The starting design is a 124-residue nanobody modelled against a putative Se/S carrier protein-like domain-containing protein from Alkaliphilus. Its CDR3 lies across the target's strands, while CDR2 and nearby framework residues meet adjoining loops and a helix. All structures and binding effects here are computed, and would need confirming by experiment.

Target sequence: MENSKIYVIVFDSTHSAIAAEKCLKDKKIPNEIIPTPREITASCGLSIRFNIDSLKIIKEALQNGNISINGIYELKKQGNEKLVDKLI

Starting nanobody: QVQLVESGGGLVQAGGSLKVSCAASGRTEGDDNDAWFRQAPGKEREFVSGIFYDGHTEYADSVKGRFTISRDNTKNTVSLQMDSLKPEDTAVYYCAAFISDDDGDDWFHDKMYWGQGTQVTVSS

Here is the predicted structure of the unmutated complex.
């Protein structure tokens, strides 16, 4: 796969991460709990990987659920370089 | 394939202690992220504790100060020491592992594996 990318929701508390996972699963929005990428500084070791096509509905779901996040990040690997871009 | 097997569950009186352990089999890298979750009847699964690649630990507020997570990388085990147990701690306890590929550079191979669970019952 050329220009591999992943998209993750990062949290500042474990409670928020678990609440977000439940919220998205209840709405049948595909998501996967992963460890927070080492390149991202956050106080919570749990993050959620998701498909970028779902970004808009994820933002709406989290806002409606009053779920606090650190941010939403794009991570891509270009050769041996890891690039991190905060989208929100 | 990676398999996680919990052990050490059982029946214990309130105020007592119990240690649950999770043994990983298969190919496991060091510097893994490991966690314990639990699910009581009629409730949603909840996070209990985690120990991460850099050694830091996290605990749910409901167990902080009573539970201690530890990991032995030479035996590929993660354990949860549970002290001052309460009836509210009654649940099936699941271990989970977040297995990364070599050196952690390939985020696309990170996977979360779950054990079958071990029952912990705390009686009054």
């Amino acid at each position: 796969m050329e220009n591999s990318k992943i998209y993750v929701i990062v949290f500042d508390s474990t409670h928020s991460a678990i609440a977000a996972e439940k919220c998205l699963k209840d709405k049948k929005i595909p998501n996967e709990i992963i460890p927070t990428p080492r390149e991202i500084t956050a106080s919570c070791g749990l993050s959620i990987r998701f498909n970028i096509d779902s970004l808009k509905i994820i933002k709406e779901a989290l806002q409606n659920g009053n779920i606090s996040i650190n941010g939403i990040y794009e991570l891509k690997k270009q050769g041996n370089e890891k690039l991190v871009d905060k989208l929100i | 394939q990676v398999q996680l097997v919990e052990s050490g569950g059982g029946l214990v009186q309130a105020g007592g202690s119990l240690k649950v352990s999770c043994a990983a089999s298969g190919r496991t890298e060091g510097d893994d992220n490991d966690a314990w979750f639990r699910q009581a009847p009629g409730k949603e699964r909840e996070f209990v504790s985690g120990i991460f690649y850099d050694g830091h630990t996290e605990y749910a507020d409901s167990v902080k100060g009573r539970f201690t997570i530890s990991r032995d990388n030479t035996k590929n085990t993660v354990s949860l020491q549970m002290d001052s147990l309460k009836p509210e701690d009654t649940a099936v306890y699941y271990c989970a592992a977040f297995i990364s590929d070599d050196d952690g550079d390939d985020w696309f191979h990170d996977k979360m594996y779950w054990g079958q669970g071990t029952q912990v019952t705390v009686s009054s």

Numbering runs sequentially along each chain rather than following an antibody scheme. In the binder's CDR3, Trp107 and Phe108 cover a patch around target Ile6, and Phe98 rests on target Ile34 and Pro35. In CDR2, Phe52 lies against target Gly45 and Leu46, Tyr53 leans on target Arg38, and Glu58 hydrogen-bonds to target Thr14 and the Gly45 backbone. Framework Phe47 touches target Thr14, Ile18 and Leu46. Every mutation is made in the nanobody, and each round builds on the best design so far, the incumbent.

Round 1 tries Y53Q/E58N/D106E/W107E and is predicted to bind more weakly. The model cannot place this variant reliably, so only the old contacts offer clues. Trp107 spanned target Ile6, Leu75 and the hydrocarbon stems of Lys76 and Lys82, a surface glutamate would cover poorly. The shorter, neutral Asn58 may also alter the bonds to target Thr14 and Gly45.

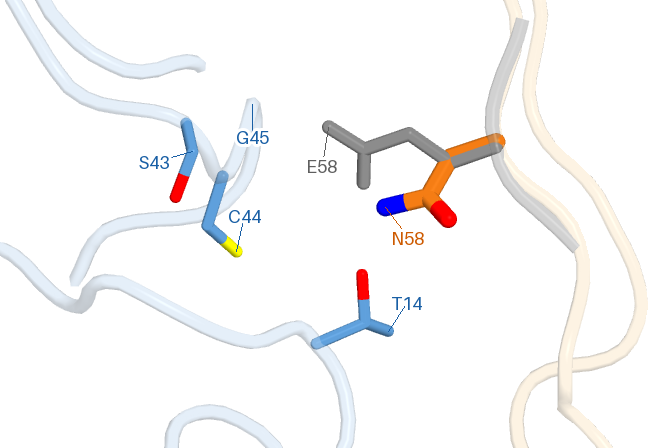
E58N overlaid on the earlier pose near target Thr14, Cys44 and Gly45, with the old side chain gray, the new one orange and target residues blue. The close-ups each come from a single predicted structure, whose polar contacts are dashed; the text goes by what most predictions agree on, which may be fewer bonds.

Round 2, D31Y/E58L/F108T/D110Y, gives a large predicted loss, again without a dependable pose. Leucine cannot make Glu58's side-chain hydrogen bonds, and threonine offers target Ser4, Lys5 and Ile6 much less surface than Phe108 did. Binder Asp31 and Asp110 had only grazed the target.

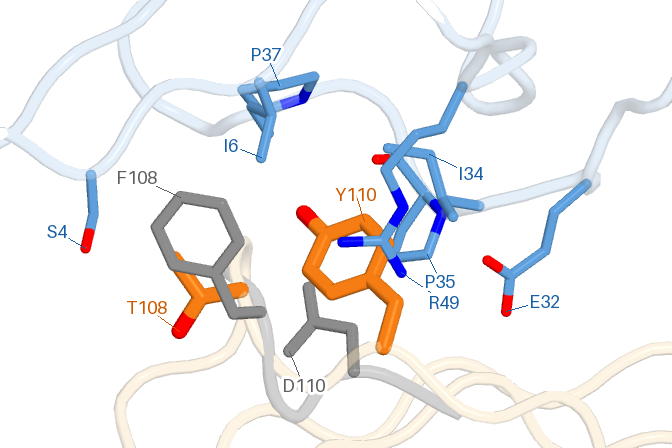
F108T and D110Y overlaid on the earlier pose, with target Ile6, Ile34, Pro35 and Arg49.

With E58L/F98Y/D105E/D106N, round 3 ranks far lower and its placement is uncertain. Position 58 again loses its polar tip, while Tyr98 brings a hydroxyl toward nonpolar target Ile34 and Pro35. Either could hurt, but the four changes cannot be separated.

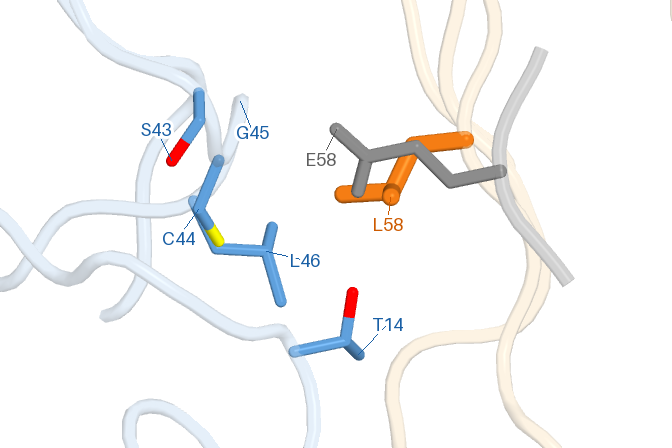
E58L beside target Thr14, Cys44 and Gly45.

Round 4 combines Y53G/E58D/W107P/F108W and comes out far behind in the prediction. It removes the rings that met target Arg38 and Leu75, shortens the acid at binder position 58 and enlarges residue 108. No trustworthy pose shows whether anything compensates.

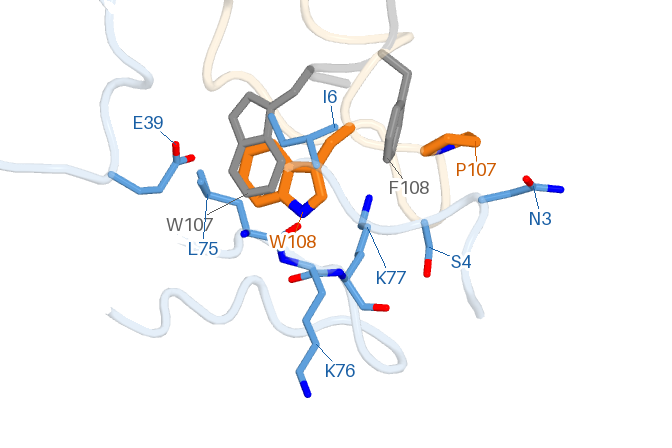
W107P and F108W near target Ile6, Leu75 and Lys77.

Round 5 introduces G30D/M112R and is predicted to bind much more tightly. In CDR3, Met112 only brushed target Ile33, whereas Arg112 lies along target Glu32 and forms a salt bridge with it. Binder position 30 has no stable contact before or after, so the charge pair is the likelier cause, though it is not tested alone. Backbone hydrogen bonds also appear from binder Asp31 to target Arg38 and from binder Arg45 to target Lys25. This design becomes the incumbent.

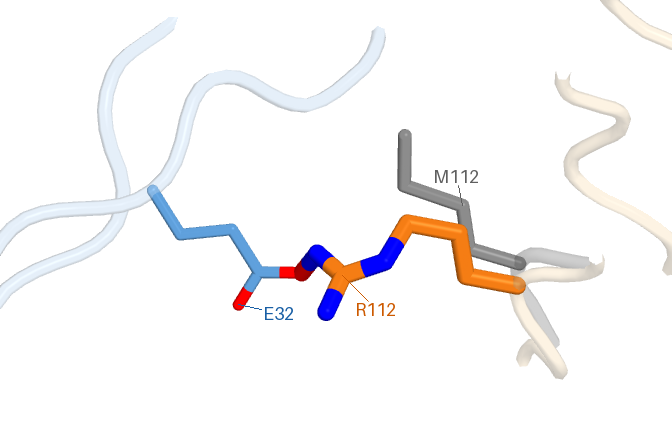
M112R beside target Glu32, with the old binder overlaid on the new pose.

In round 6, F52S/F108L is much less likely to bind, by the model, which settles on no clear pose. Phe52 covered target Gly45 and Leu46, and Phe108 in the incumbent reaches from target Ser4 and Ile6 across to Leu75, Lys76 and Lys77. Smaller side chains probably leave these surfaces underfilled.

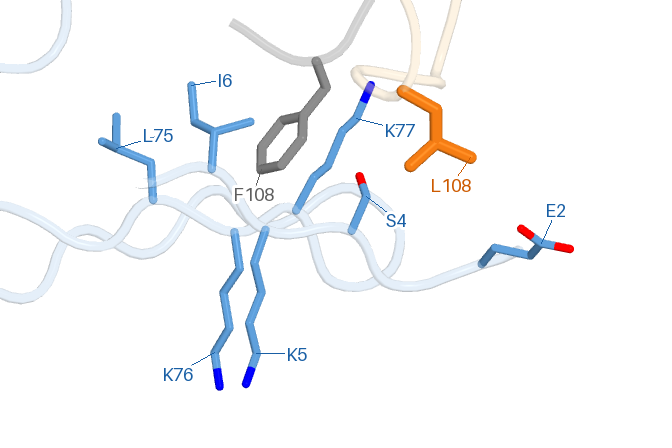
F108L overlaid on the earlier pose, with target Ile6, Leu75 and Lys76.

D31S/F52H, in round 7, ranks far lower, with no reliable docking. Asp31 bonded to target Arg38 through its backbone, which serine retains. That puts more suspicion on His52, a smaller and more polar ring than phenylalanine to set against target Leu46.

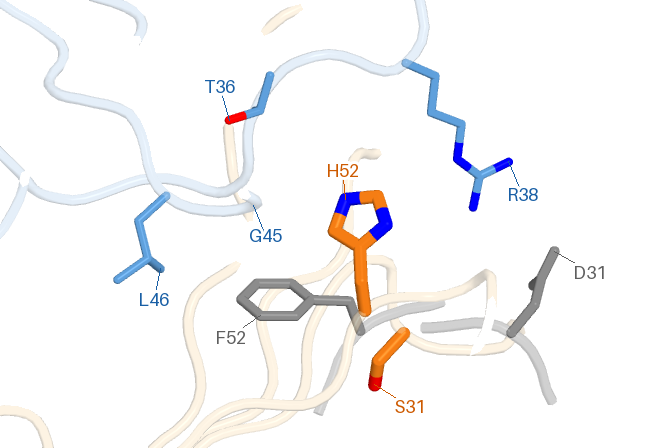
F52H and D31S with target Arg38, Gly45 and Leu46.

Round 8 makes F52K/Y53Q/D105Q/F108V, a large predicted loss that leaves the pose unresolved. Three contacting aromatic rings disappear together, and neutral Gln105 cannot keep the salt bridge that Asp105 makes with target Lys77 in the incumbent.

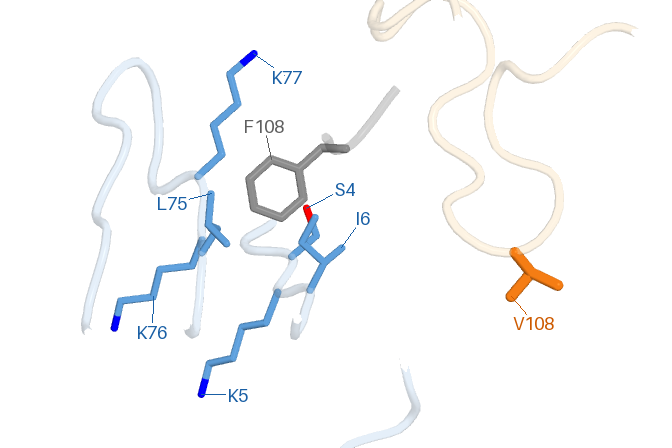
F108V overlaid on the earlier pose, with target Ile6, Leu75 and Lys77.

Round 9 tests Y53D/F98E/G104E/D106Y and is predicted to bind much more weakly. Asp53 gains a salt bridge with target Arg38, but Glu98, while still touching target Pro35, puts a negative charge near target Glu32. Binder Glu104 finds no lasting partner, Tyr106 only skims the target, and Asp31 loses its backbone bond. Repulsion and these losses plausibly outweigh the new charge pair.

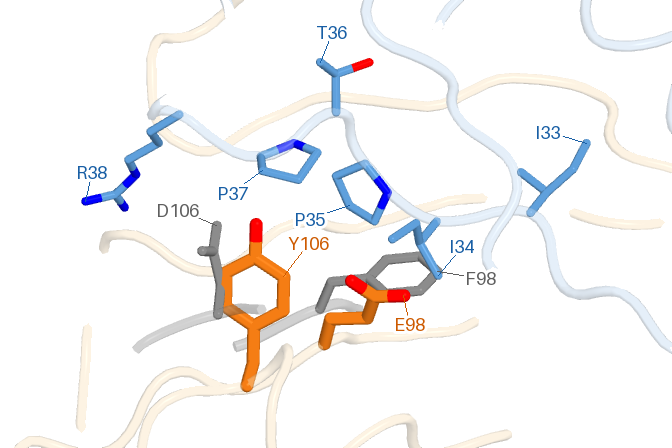
F98E and D106Y with target Ile34, Pro35 and Pro37.

For round 10, N33F/E58D/W107P/F108W comes out far behind in the prediction. The pose shifts, and CDR1 residue 33 moves from target Pro35 to Leu46. Trp108 takes over Trp107's contacts, including a hydrogen bond to target Glu39, while Pro107 meets target Lys77. Asp58 keeps the bond to target Thr14 but not to Gly45. Binder Asp32 gains a salt bridge with target Arg38, yet both backbone bonds from round 5 vanish. Bulky Phe33 may drive the shift, though nothing isolates it.

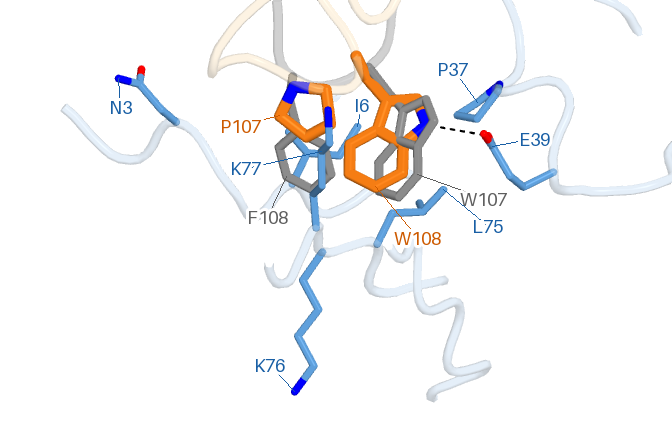
W107P and F108W with target Ile6, Glu39 and Lys77.

Round 11, D31G/E58L/Y59R/F108Y, ranks far lower and cannot be positioned with confidence. Leu58 once more forfeits hydrogen bonds, and Tyr108 adds a hydroxyl at a largely nonpolar patch. Arg59 replaces a tyrosine that scarcely reached target Thr14, and Gly31 may loosen CDR1.

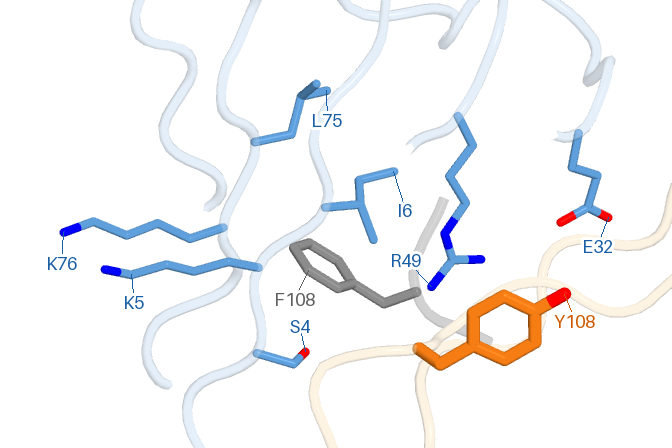
F108Y overlaid on the earlier pose, with target Ile6, Arg49 and Leu75.

Round 12 brings E58D/F98L/S100Y/D110V, a predicted gain. Two CDR3 positions that lacked stable contacts now engage. Tyr100 lies against target Pro35 and Pro37 and hydrogen-bonds to the Pro35 backbone, while Val110 covers target Ile34 and Pro35. Leu98 still touches Pro35, and Asp58 preserves the bonds to target Thr14 and Gly45. Binder His56 and Arg112 gain bonds to the backbones of target Ser43 and Ile33, respectively, although round 5's backbone bonds are lost. Fuller coverage of the proline-rich stretch is a likely explanation, and all four mutations are carried forward.

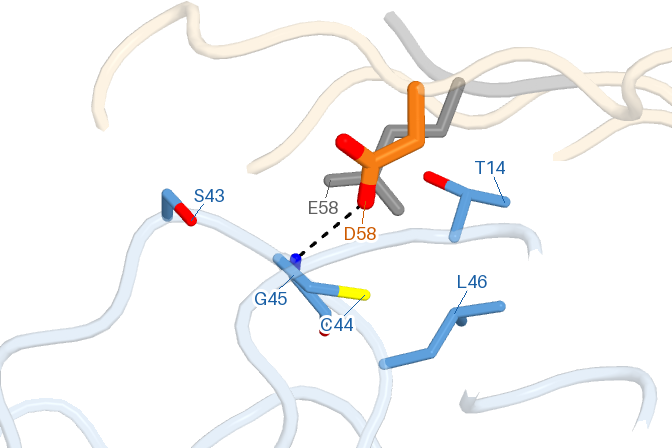
E58D with target Thr14, Cys44 and Gly45.

In round 13, Y53A/H56T/W107Y/F108N is much less likely to bind, by the model, and has no credible pose. Polar Asn108 seems a poor substitute for the ring on target Ile6, Leu75 and Lys76. Thr56 may not reach target Ser43, and smaller side chains replace Tyr53 at target Arg38 and Trp107 at target Lys77 and Lys82.

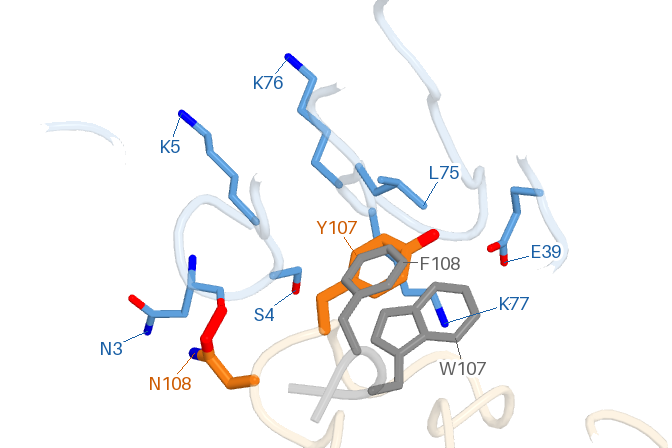
W107Y and F108N near target Glu39, Leu75 and Lys77.

Round 14 pairs Y53G/F108W and ranks about level with the incumbent, which stays. Trp108 keeps the phenylalanine's contacts, reaches target Lys82, hydrogen-bonds to target Glu39 and bonds through its backbone to target Arg49. Gly53 gives up target Arg38, while binder Phe52 gains target Pro35 and binder Phe47 loses target Ile18. These changes may simply cancel.

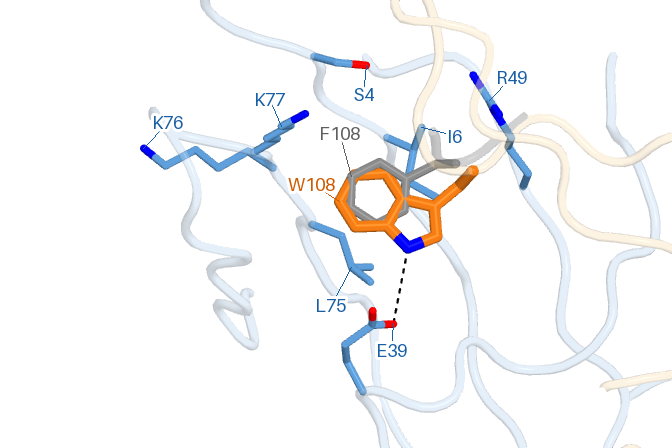
F108W with target Ile6, Glu39, Arg49 and Leu75.

F52R/Y59N, in round 15, is predicted to bind much more weakly. Arg52 still touches target Gly45 but loses Leu46, and framework Asp61 loses contact with target His15. Position 59 only brushes target Thr14 either way, which points to the missing hydrophobic contact at 52.

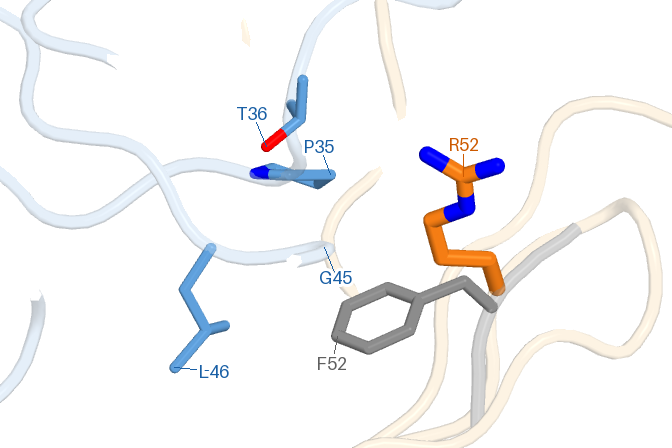
F52R beside target Gly45 and Leu46.

Round 16 applies W107P/F108W and comes out ahead in the prediction. Trp108 spreads over target Ile6, Pro37, Glu39, Leu75, Lys76, Lys77 and Lys82, with the same bonds to Glu39 and Arg49 as in round 14. Pro107 sits against target Ser4 and Lys77, and binder Asp102 gains a salt bridge to Lys77. Proline may shape the loop so that one tryptophan fills the patch. The same pair appeared in the losses of rounds 4 and 10, so its effect seems to depend on the accompanying mutations. Here it is kept.

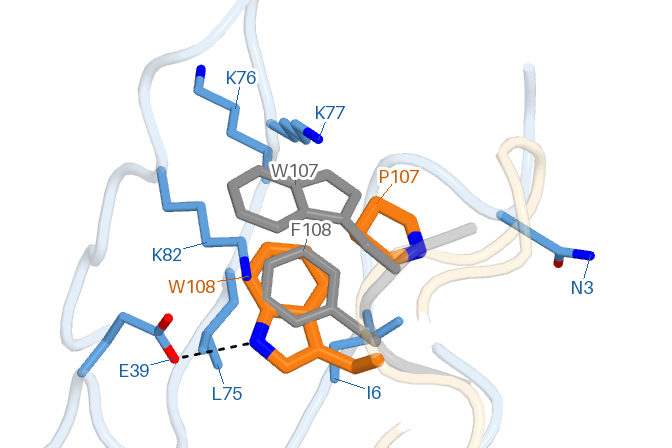
W107P and F108W with target Ile6, Glu39, Leu75 and Lys82.

The best design overall is that of round 16, carrying G30D/E58D/F98L/S100Y/W107P/F108W/D110V/M112R. It ranks far above the start, and its predicted interface is confident.

Final nanobody: QVQLVESGGGLVQAGGSLKVSCAASGRTEDDDNDAWFRQAPGKEREFVSGIFYDGHTDYADSVKGRFTISRDNTKNTVSLQMDSLKPEDTAVYYCAALIYDDDGDDPWHVKRYWGQGTQVTVSS

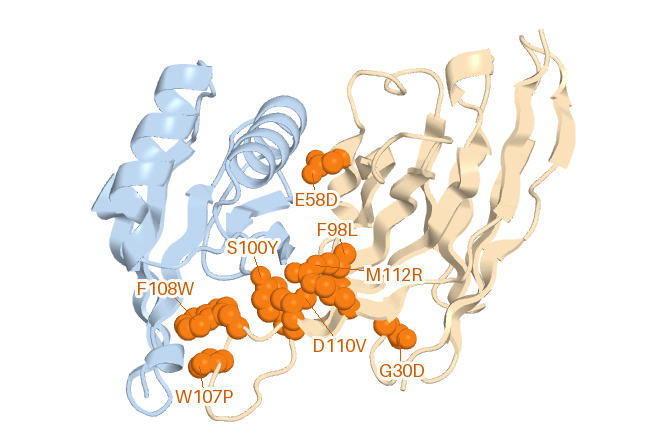
The final complex, with the target pale blue, the binder pale orange and side chains that differ from the start as orange spheres.

Against this target, the predictions favor a large aromatic at binder position 108 over target Ile6 and Leu75, best seen as tryptophan bonded to target Glu39 with proline before it. They favor covering target Ile34, Pro35 and Pro37 with binder Leu98, Tyr100 and Val110, and pairing binder Arg112 with target Glu32. In CDR2, they favor phenylalanine at 52 against target Leu46 and an acid at 58 for target Thr14 and Gly45. Acidic CDR3 residues complement target Lys77 and Arg49 at the edges.

The predictions disfavor small side chains at 108, polar or charged replacements at 52, leucine at 58 and a negative charge at 98 near target Glu32. Since every round changes several residues together, these preferences are inferences from combinations.